Biochemist: The target is a DUF559 domain-containing protein from Alphaproteobacteria: MSLRDKLTDAERILWSRLKGRQLGGWQFRTQHPISPYIVDFAVVKLKLAIELDGATHSTAEERANDERRRTSLEGHGWSVLRFWNAEVYNNLEGVLASIEARLPPRA

The starting antibody Fv is: VH: EVQLVQSGAEVKKPGESLRISCKGSGYDVILYAITWVRQMPGKGLEWMGRIYAINSNANYSPSFQGHVTISADKSISTAYLQWSSLKASDTAMYYCARSGPTYPSGFAYWGQGTLVTVSS VL: DIQMTQSPSSLSASVGDRVTITCRASQSISRYLNWYQQKPGKAPKLLIYAASRLESGVPSRFSGSGSGTDFTLTISSLQPEDFATYYCQQSYNYTPRTFGQGTKVEIK

In silico complex, binder last:
């Protein structure tokens, strides 16, 4: 079984636009470990992490957990972009625009 | 080569049901939305809704919500547009379309159209 | 919903003329505006996306401009194959991705 078979539907859609250096010529990886976490997508050379979430992070505890994760990743030198799954389905171009804005030009 | 191939023309009476199809090929079909567009005779283009076949996630224009059903069968790379009870006002050309590969993009790929005629 | 209004609704022109079609959005759509050409009995053909980017294979006599609410499609020197109906379409919001009502370009 490929790693692709373990991705959520929204992650598969986004990956189809990121793989093969399709966005800005940058190499993206899926399910990249940044201990103790695994991020959905990463540009390792830029320490850029990208996270997709379902629309269920509404409690104070859930928001605190999200902030702890973000703080830990940033503490390891990573920049983190987060998107809702619904944004992938309904505004994929906006998601890609936000990611591209964080990618320096390649020569 | 990306292709969208639609089912053939239909002549129906008011009150009948109908399902028309759009089969995609030449790309990873379940990972791109298929959009339905209506064009009434002599009129402009109307965005009806879109579906991702991977999970049947559909969204509709408010004008069409509740009036049609958009569905997909990912096993055969096919999207459907369906009416449970046709009206004469459903007489139109129906296109399916897909976004282009570039970012940002418009609808770069179109089916050939399916003419639906509903008359008593 | 975002309303898209094209002007004019139709025009008559001769081969070689410069043709300008405008499209106005009811609210700002940034650069998320596409232009299509449609000939009778055929599916629409994408000409321009992101307001000003030409789709592959589209002749350079077509150009697009604008941002926000006001957009323009220009054909610098009209050719016989350009007699068609032209549609703008916004792709700003989730849905719907509304079209303008169309502009028919006819031979004079």
């Amino acid at each position: 079984m490929s790693l692709r078979d373990k991705l959520t539907d929204a992650e598969r859609i986004l990956w189809s636009r990121l793989k093969g250096r399709q966005l800005g010529g940058w190499q993206f990886r899926t399910q990249h470990p940044i201990s103790p976490y695994i991020v959905d997508f990463a540009v390792v050379k830029l320490k850029l992490a990208i996270e997709l979430d379902g629309a269920t992070h509404s409690t104070a505890e859930e928001r605190a957990n999200d902030e702890r994760r973000r703080t830990s990743l940033e503490g390891h030198g990573w920049s983190v972009l987060r998107f809702w799954n619904a944004e992938v389905y309904n505004n994929l171009e906006g998601v890609l625009a936000s990611i591209e804005a964080r990618l320096p030009p390649r020569a | 080569e990306v292709q969208l191939v639609q089912s053939g023309a239909e002549v129906k009476k008011p009150g009948e049901s109908l399902r028309i199809s759009c089969k995609g090929s030449g790309y990873d079909v379940i990972l791109y939305a298929i959009t339905w567009v209506r064009q009434m005779p002599g009129k402009g283009l109307e965005w009806m809704g879109r579906i991702y076949a991977i999970n049947s996630n559909a969204n509709y224009s408010p004008s069409f919500q509740g009036h049609v059903t958009i569905s997909a069968d990912k096993s055969i790379s096919t999207a459907y547009l369906q009416w449970s009870s046709l009206k004469a006002s459903d007489t139109a050309m129906y296109y399916c379309a897909r976004s282009g590969p570039t970012y940002p993009s418009g609808f770069a790929y179109w089916g050939q159209g399916t003419l639906v005629t509903v008359s008593s | 919903d975002i309303q898209m209004t094209q002007s004019p609704s139709s025009l008559s022109a001769s081969v070689g003329d410069r043709v300008t079609i405008t499209c106005r959005a009811s609210q700002s759509i940034s650069r998320y505006l596409n232009w299509y050409q449609q000939k009778p009995g055929k599916a629409p053909k994408l000409l321009i996306y992101a307001a000003s980017r030409l789709e592959s294979g589209v002749p350079s006599r077509f150009s697009g401009s604008g941002s926000g609410t006001d957009f323009t499609l220009t054909i610098s020197s009209l050719q016989p194959e350009d007699f068609a109906t032209y549609y703008c379409q916004q792709s700003y919001n989730y849905t719907p991705r509304t079209f303008g009502q169309g502009t028919k370009v006819e031979i004079k």

Structural biologist: All structures and binding outcomes here are a model's predictions, not assay measurements.

Biochemist: Numbering each chain sequentially, the first round pairs heavy-chain S105D with light-chain N93D. What happens?

Structural biologist: Heavy-chain Ser105 grazes target Glu93, and light-chain Asn93 has no stable contact. Computed binding goes down sharply, leaving no reliable pose. Added negative charge near Glu93 may be repelled, though neither mutation is isolated.

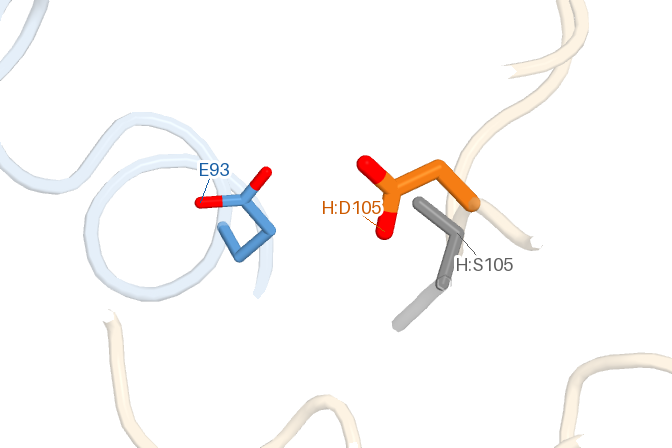
Heavy-chain S105D beside target Glu93, with the old side chain gray, the new one orange and target residues blue. In every panel, a dashed line is a polar contact in that particular model; the discussion ignores those that don't recur across predictions.

Biochemist: What about heavy-chain L31H?

Structural biologist: The leucine rests against target Arg12, Ile13 and Ser16, and its backbone hydrogen-bonds to Arg17. With histidine, computed binding goes far down and the placement becomes uncertain. A polar ring probably fits poorly against hydrophobic Ile13.

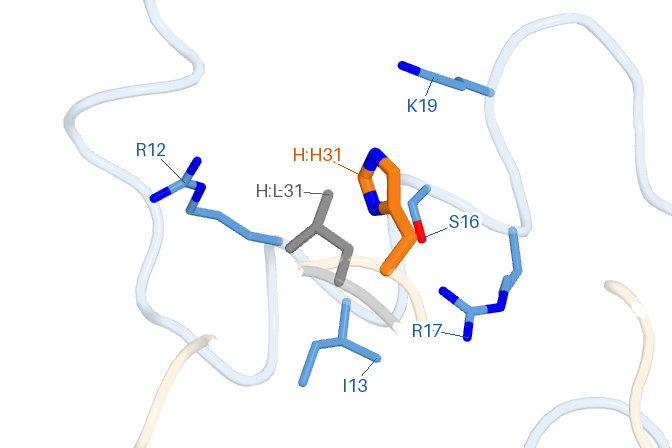
Heavy-chain L31H, overlaid on the earlier pose, near target Arg12, Ile13, Ser16 and Arg17.

Biochemist: And heavy-chain L31I/I54L?

Structural biologist: This changes the same leucine, plus an isoleucine lying against target Asp9 and Arg12. Computed binding goes down steeply, with no dependable pose. Both mutations preserve size and hydrophobicity, suggesting that shape matters along this helix.

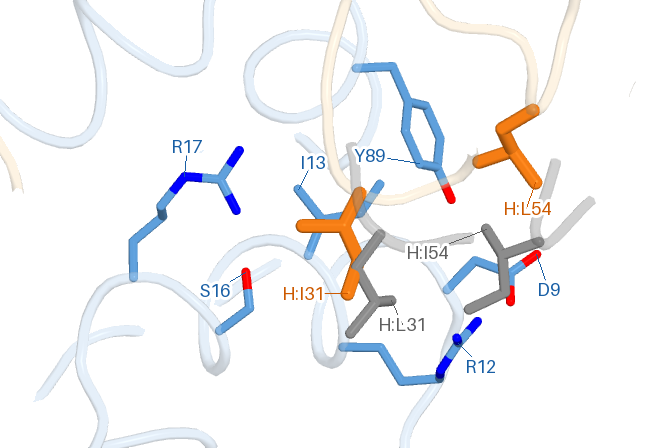
Heavy-chain L31I/I54L near target Asp9, Arg12, Ile13 and Ser16.

Biochemist: What does heavy-chain I30D do?

Structural biologist: The isoleucine only brushes target Arg12. Computed binding goes up, making this the working design. The aspartate forms salt bridges with target Arg4 and Arg12, so complementary charge is the likely reason. Elsewhere, heavy-chain Tyr103 gains a hydrogen bond to target Glu100.

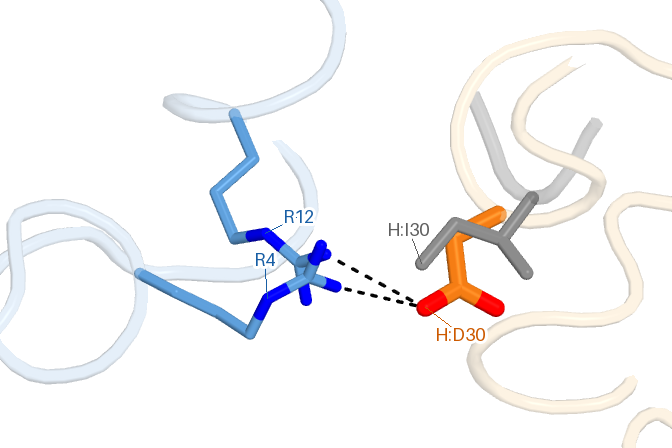
Heavy-chain I30D with target Arg4 and Arg12.

Biochemist: How does heavy-chain D30V/L31V compare?

Structural biologist: The aspartate holds those bridges, while the leucine contacts target Arg12, Ser16 and Arg17. Computed binding goes down. Heavy-chain Val31 keeps the leucine's contacts and adds target Ile13, but heavy-chain Val30 hardly reaches target Arg12. The lost bridges are the likelier cause.

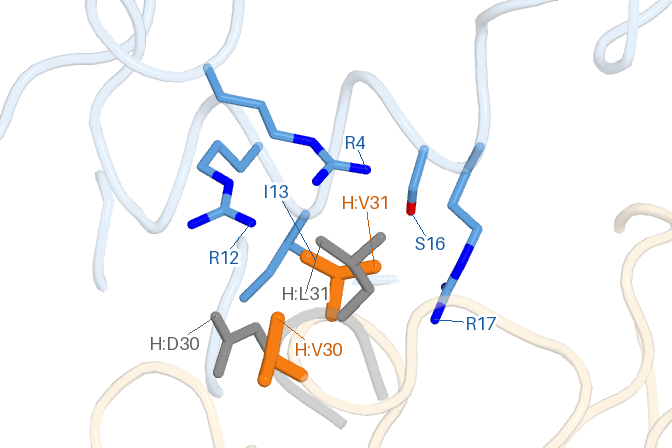
Heavy-chain D30V/L31V near target Arg4, Arg12, Ile13 and Ser16.

Biochemist: And heavy-chain I54F?

Structural biologist: The isoleucine sits against target Asp9 and Arg12. Replacing it sends computed binding far down, without a credible pose. The aromatic ring may be too bulky there.

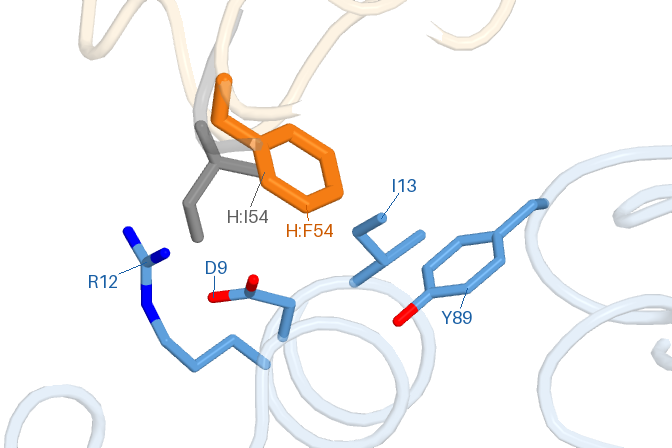
Heavy-chain I54F near target Asp9, Arg12, Ile13 and Tyr89.

Biochemist: What comes of heavy-chain L31V/Y32W/Y52R?

Structural biologist: On the target, the leucine contacts Arg12, Ser16 and Arg17, the first tyrosine Arg17, and the second Ile13 and Tyr89. Computed binding goes up, and all three mutations join the working design. Valine adds target Ile13, tryptophan spans Ser16 and Arg17, and arginine lies against Ile13 and Leu92 while hydrogen-bonding to Tyr89's backbone. Heavy-chain Asp28 also gains a salt bridge to target Arg12. Fuller packing may outweigh the hydrogen bonds lost nearby, but no single mutation can take the credit.

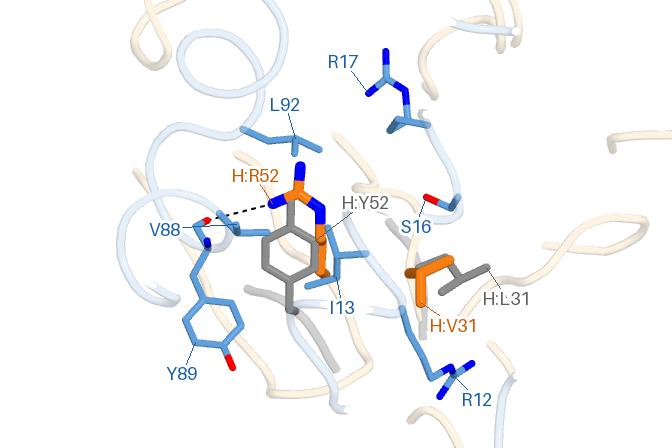
Heavy-chain L31V/Y52R near target Arg12, Ile13, Ser16, Tyr89 and Leu92.

Biochemist: And heavy-chain T102I with light-chain Y92D?

Structural biologist: The threonine skims target Gln22, and the tyrosine has no lasting contact. Computed binding goes up, so the working design takes both. Isoleucine settles against Gln22, the aspartate finds no steady partner, and heavy-chain Ser105 gains a hydrogen bond to target Arg17. Better seating of the heavy-chain CDR3 loop is plausible, though the light-chain mutation may contribute.

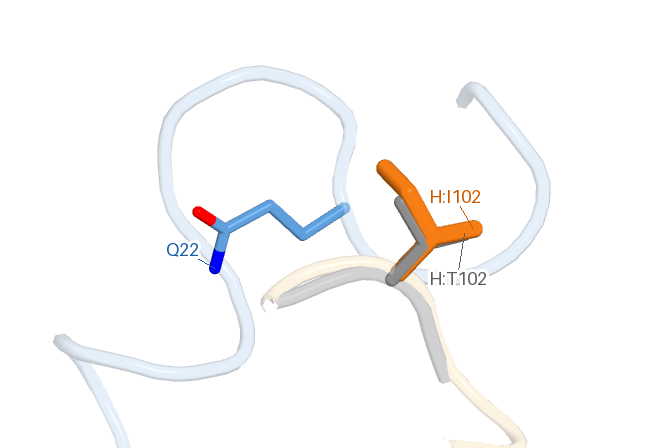
Heavy-chain T102I beside target Gln22.

Biochemist: How about heavy-chain N55P/N59D/Y103E?

Structural biologist: The first asparagine contacts target Tyr89, and the second grazes Tyr89 and Asn90. The tyrosine nestles among target Leu23, Leu96, Ala97 and Glu100, hydrogen-bonding to the backbones of Gln22 and Glu93. Computed binding goes down heavily, and no trustworthy pose emerges. Glutamate probably suits that largely hydrophobic patch poorly, and proline could distort its own loop.

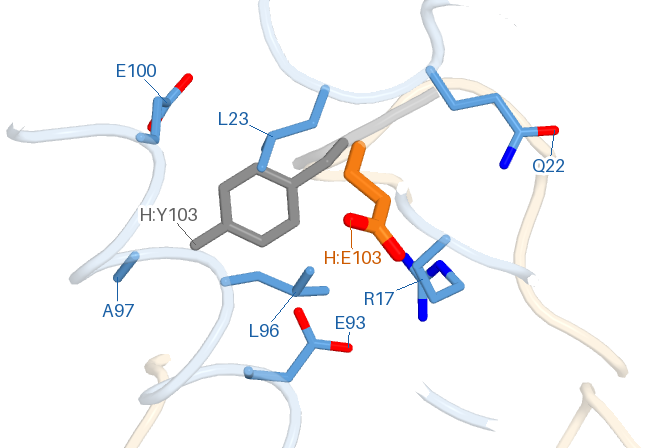
Heavy-chain Y103E, overlaid on the earlier pose, near target Leu23, Leu96, Ala97 and Glu100.

Biochemist: The next round is heavy-chain V31L/N55E/G100W.

Structural biologist: The valine meets target Arg12, Ile13 and Ser16, the asparagine meets Tyr89, and the glycine just reaches Arg17. Computed binding goes far down, with the pose unresolved. Leucine was accommodated earlier, so tryptophan's bulk or glutamate's charge seems more suspect.

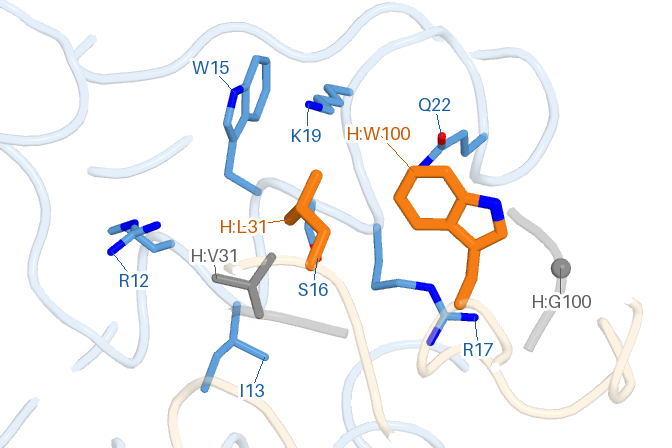
Heavy-chain V31L/G100W, overlaid on the earlier pose, near target Arg12, Ile13, Ser16 and Arg17.

Biochemist: What of heavy-chain W32Y/N55S with light-chain Y94F?

Structural biologist: The tryptophan covers target Ser16 and Arg17, the asparagine Tyr89, and the light-chain tyrosine Asn91. Here computed binding goes down. The new tyrosine keeps only target Arg17, serine hydrogen-bonds to Asn90, and phenylalanine moves to Gly94. Heavy-chain Asp30 also loses its bridge to target Arg4, which may matter alongside the smaller ring at heavy-chain position 32.

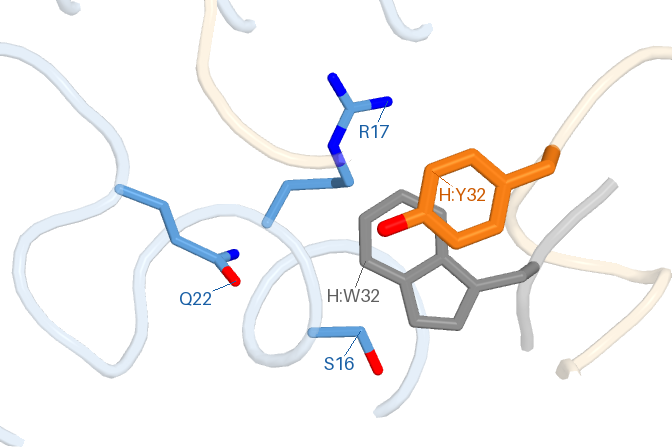
Heavy-chain W32Y near target Ser16, Arg17 and Gln22.

Biochemist: And heavy-chain Y103E with light-chain N93A?

Structural biologist: The tyrosine occupies the patch around target Leu96, and the asparagine hydrogen-bonds to target Gly94's backbone. Computed binding goes down sharply, with no convincing placement. Putting an acid beside target Glu100 is probably costly, although alanine also removes a hydrogen-bonding group.

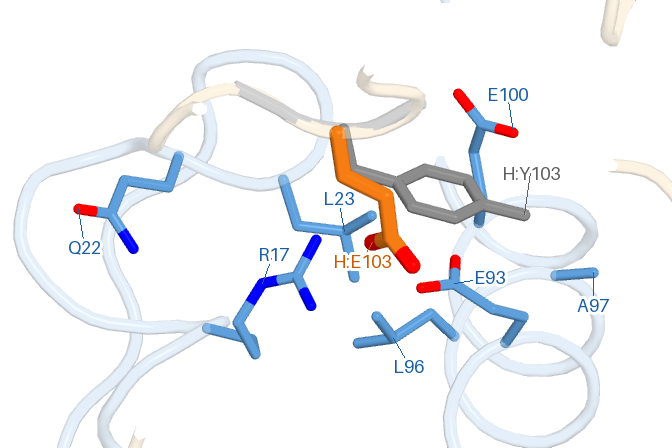
Heavy-chain Y103E, overlaid on the earlier pose, near target Glu93, Leu96 and Glu100.

Biochemist: What about heavy-chain Y103G with light-chain Y94F?

Structural biologist: The heavy-chain tyrosine fills that same patch, and the light-chain one contacts target Asn91. Computed binding goes a long way down. Glycine makes backbone hydrogen bonds to target Arg17 and Gln22, while phenylalanine scarcely meets Asn91. Backbone bonds apparently cannot replace the lost packing.

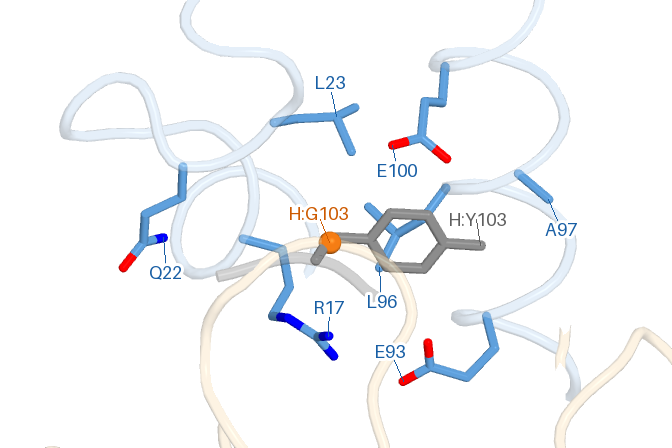
Heavy-chain Y103G near target Arg17, Gln22, Leu23 and Leu96.

Biochemist: How does heavy-chain R50S/S105H fare?

Structural biologist: The arginine hydrogen-bonds to target Tyr89's backbone, and the serine to target Arg17. Computed binding goes down greatly. Neither replacement holds a contact, and heavy-chain Arg52 leaves target Leu92. Either lost bond may help position its loop.

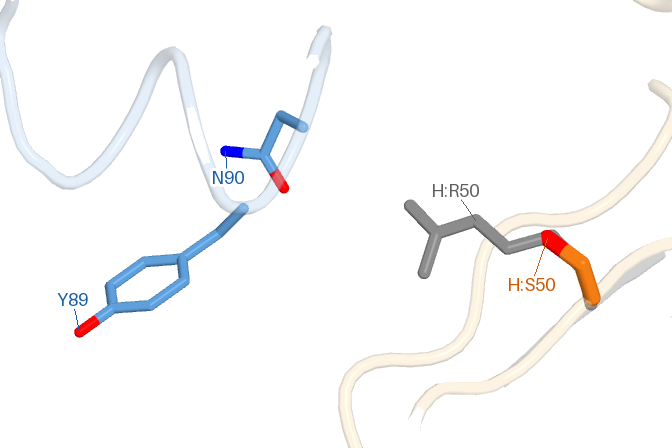
Heavy-chain R50S near target Tyr89 and Asn90.

Biochemist: And heavy-chain D30N/N57D?

Structural biologist: The aspartate bridges target Arg4 and Arg12, while the asparagine rests on Tyr89 and hydrogen-bonds to Asn90. Computed binding goes down steeply. The antibody shifts, and neither new residue keeps a stable contact. Since shapes hardly change, the relocated charge is probably responsible.

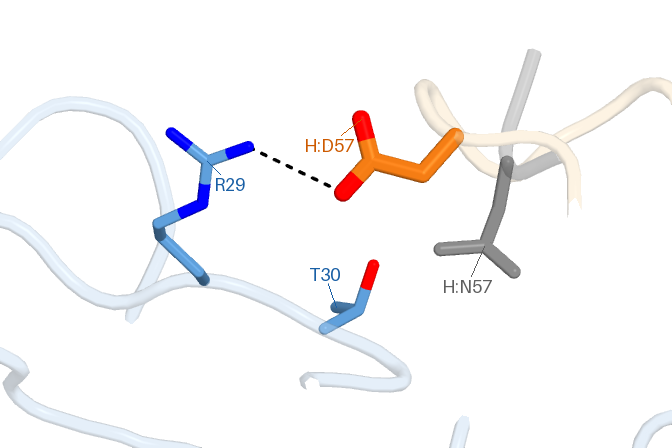
Heavy-chain N57D near target Arg29 and Thr30, with the old binder overlaid on the new pose.

Biochemist: What follows from heavy-chain D30W/I54Q/N55W?

Structural biologist: The aspartate pairs with those arginines, the isoleucine contacts target Asp9, Arg12 and Ile13, and the asparagine Tyr89. Computed binding goes far down, leaving the pose uncertain. Lost charge, lost hydrophobic packing and crowding could all contribute.

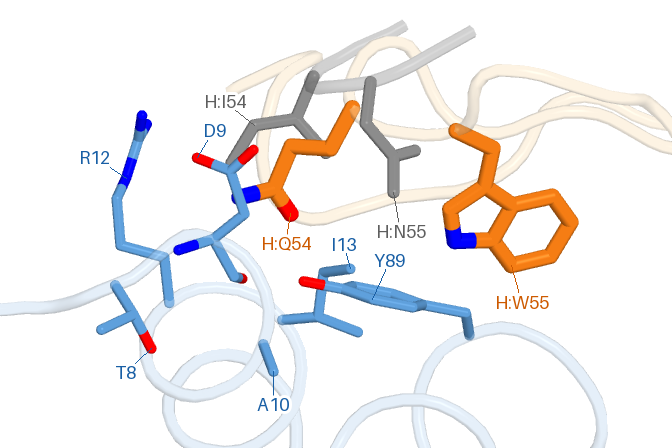
Heavy-chain I54Q/N55W, overlaid on the earlier pose, near target Asp9, Arg12, Ile13 and Tyr89.

Biochemist: And heavy-chain D30N/I102V/Y103L?

Structural biologist: The old residues engage the target's arginine pair, Gln22 and the Leu96 patch, respectively. Computed binding goes down severely, with no reliable pose. Asparagine lacks the charge, valine some reach, and leucine the ring and hydroxyl, so any could be responsible.

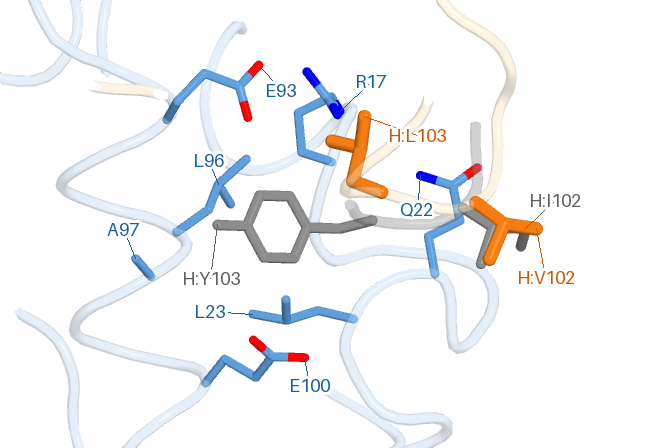
Heavy-chain I102V/Y103L, overlaid on the earlier pose, near target Gln22, Leu23 and Leu96.

Biochemist: What does heavy-chain I102S do?

Structural biologist: The isoleucine leans on target Gln22. With serine, computed binding goes down. It merely brushes target Arg17, and heavy-chain Pro101 and Tyr103 lose their contacts with target Gln22. The larger side chain likely helps seat the whole loop.

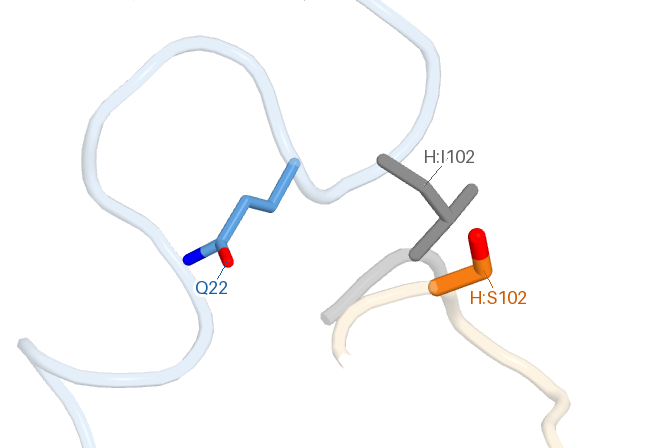
Heavy-chain I102S beside target Gln22.

Biochemist: Which design is best overall?

Structural biologist: The working design from round eight, carrying heavy-chain I30D/L31V/Y32W/Y52R/T102I and light-chain Y92D. Computed binding goes far up from the start, and the interface is confidently predicted.

Its sequence is: VH: EVQLVQSGAEVKKPGESLRISCKGSGYDVDVWAITWVRQMPGKGLEWMGRIRAINSNANYSPSFQGHVTISADKSISTAYLQWSSLKASDTAMYYCARSGPIYPSGFAYWGQGTLVTVSS VL: DIQMTQSPSSLSASVGDRVTITCRASQSISRYLNWYQQKPGKAPKLLIYAASRLESGVPSRFSGSGSGTDFTLTISSLQPEDFATYYCQQSDNYTPRTFGQGTKVEIK

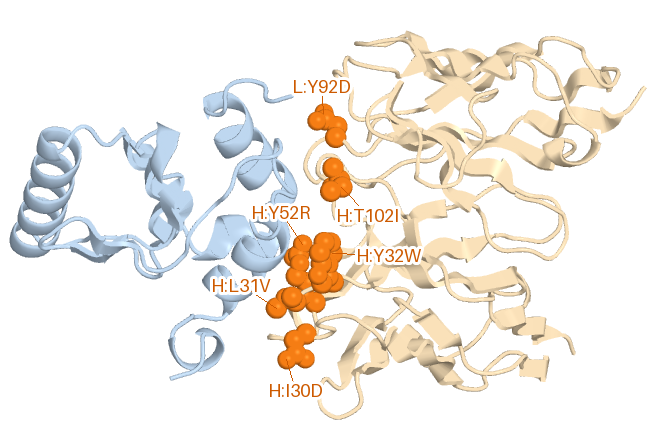
The final complex, with the target pale blue, the binder pale orange and side chains differing from the start as orange spheres.

Biochemist: So what does this target want from a binder?

Structural biologist: The predictions favor aspartate at heavy-chain position 30, facing target Arg4 and Arg12, and compact hydrophobic residues, heavy-chain Val31 and Ile54, against the helix around target Ile13. The valine is favored in combination with broad heavy-chain Trp32 over target Ser16 and Arg17, and long heavy-chain Arg52 reaching target Tyr89's backbone. Heavy-chain Arg50 and Asn57 supply further hydrogen bonds at target Tyr89 and Asn90.

They also favor hydrophobic heavy-chain Ile102 against target Gln22, aromatic heavy-chain Tyr103 on the target's Leu23, Leu96 and Ala97 patch, and small, polar heavy-chain Ser105 by target Arg17. Light-chain Arg31 and Arg97 complement target Glu100 and Glu93, though no round tests them.

The clearest things to avoid in the heavy chain are histidine at 31, phenylalanine at 54 and serine at 102. Combined mutations also argue against removing the charge at heavy-chain position 30, replacing heavy-chain Tyr103, or placing acids near target Glu93 and Glu100.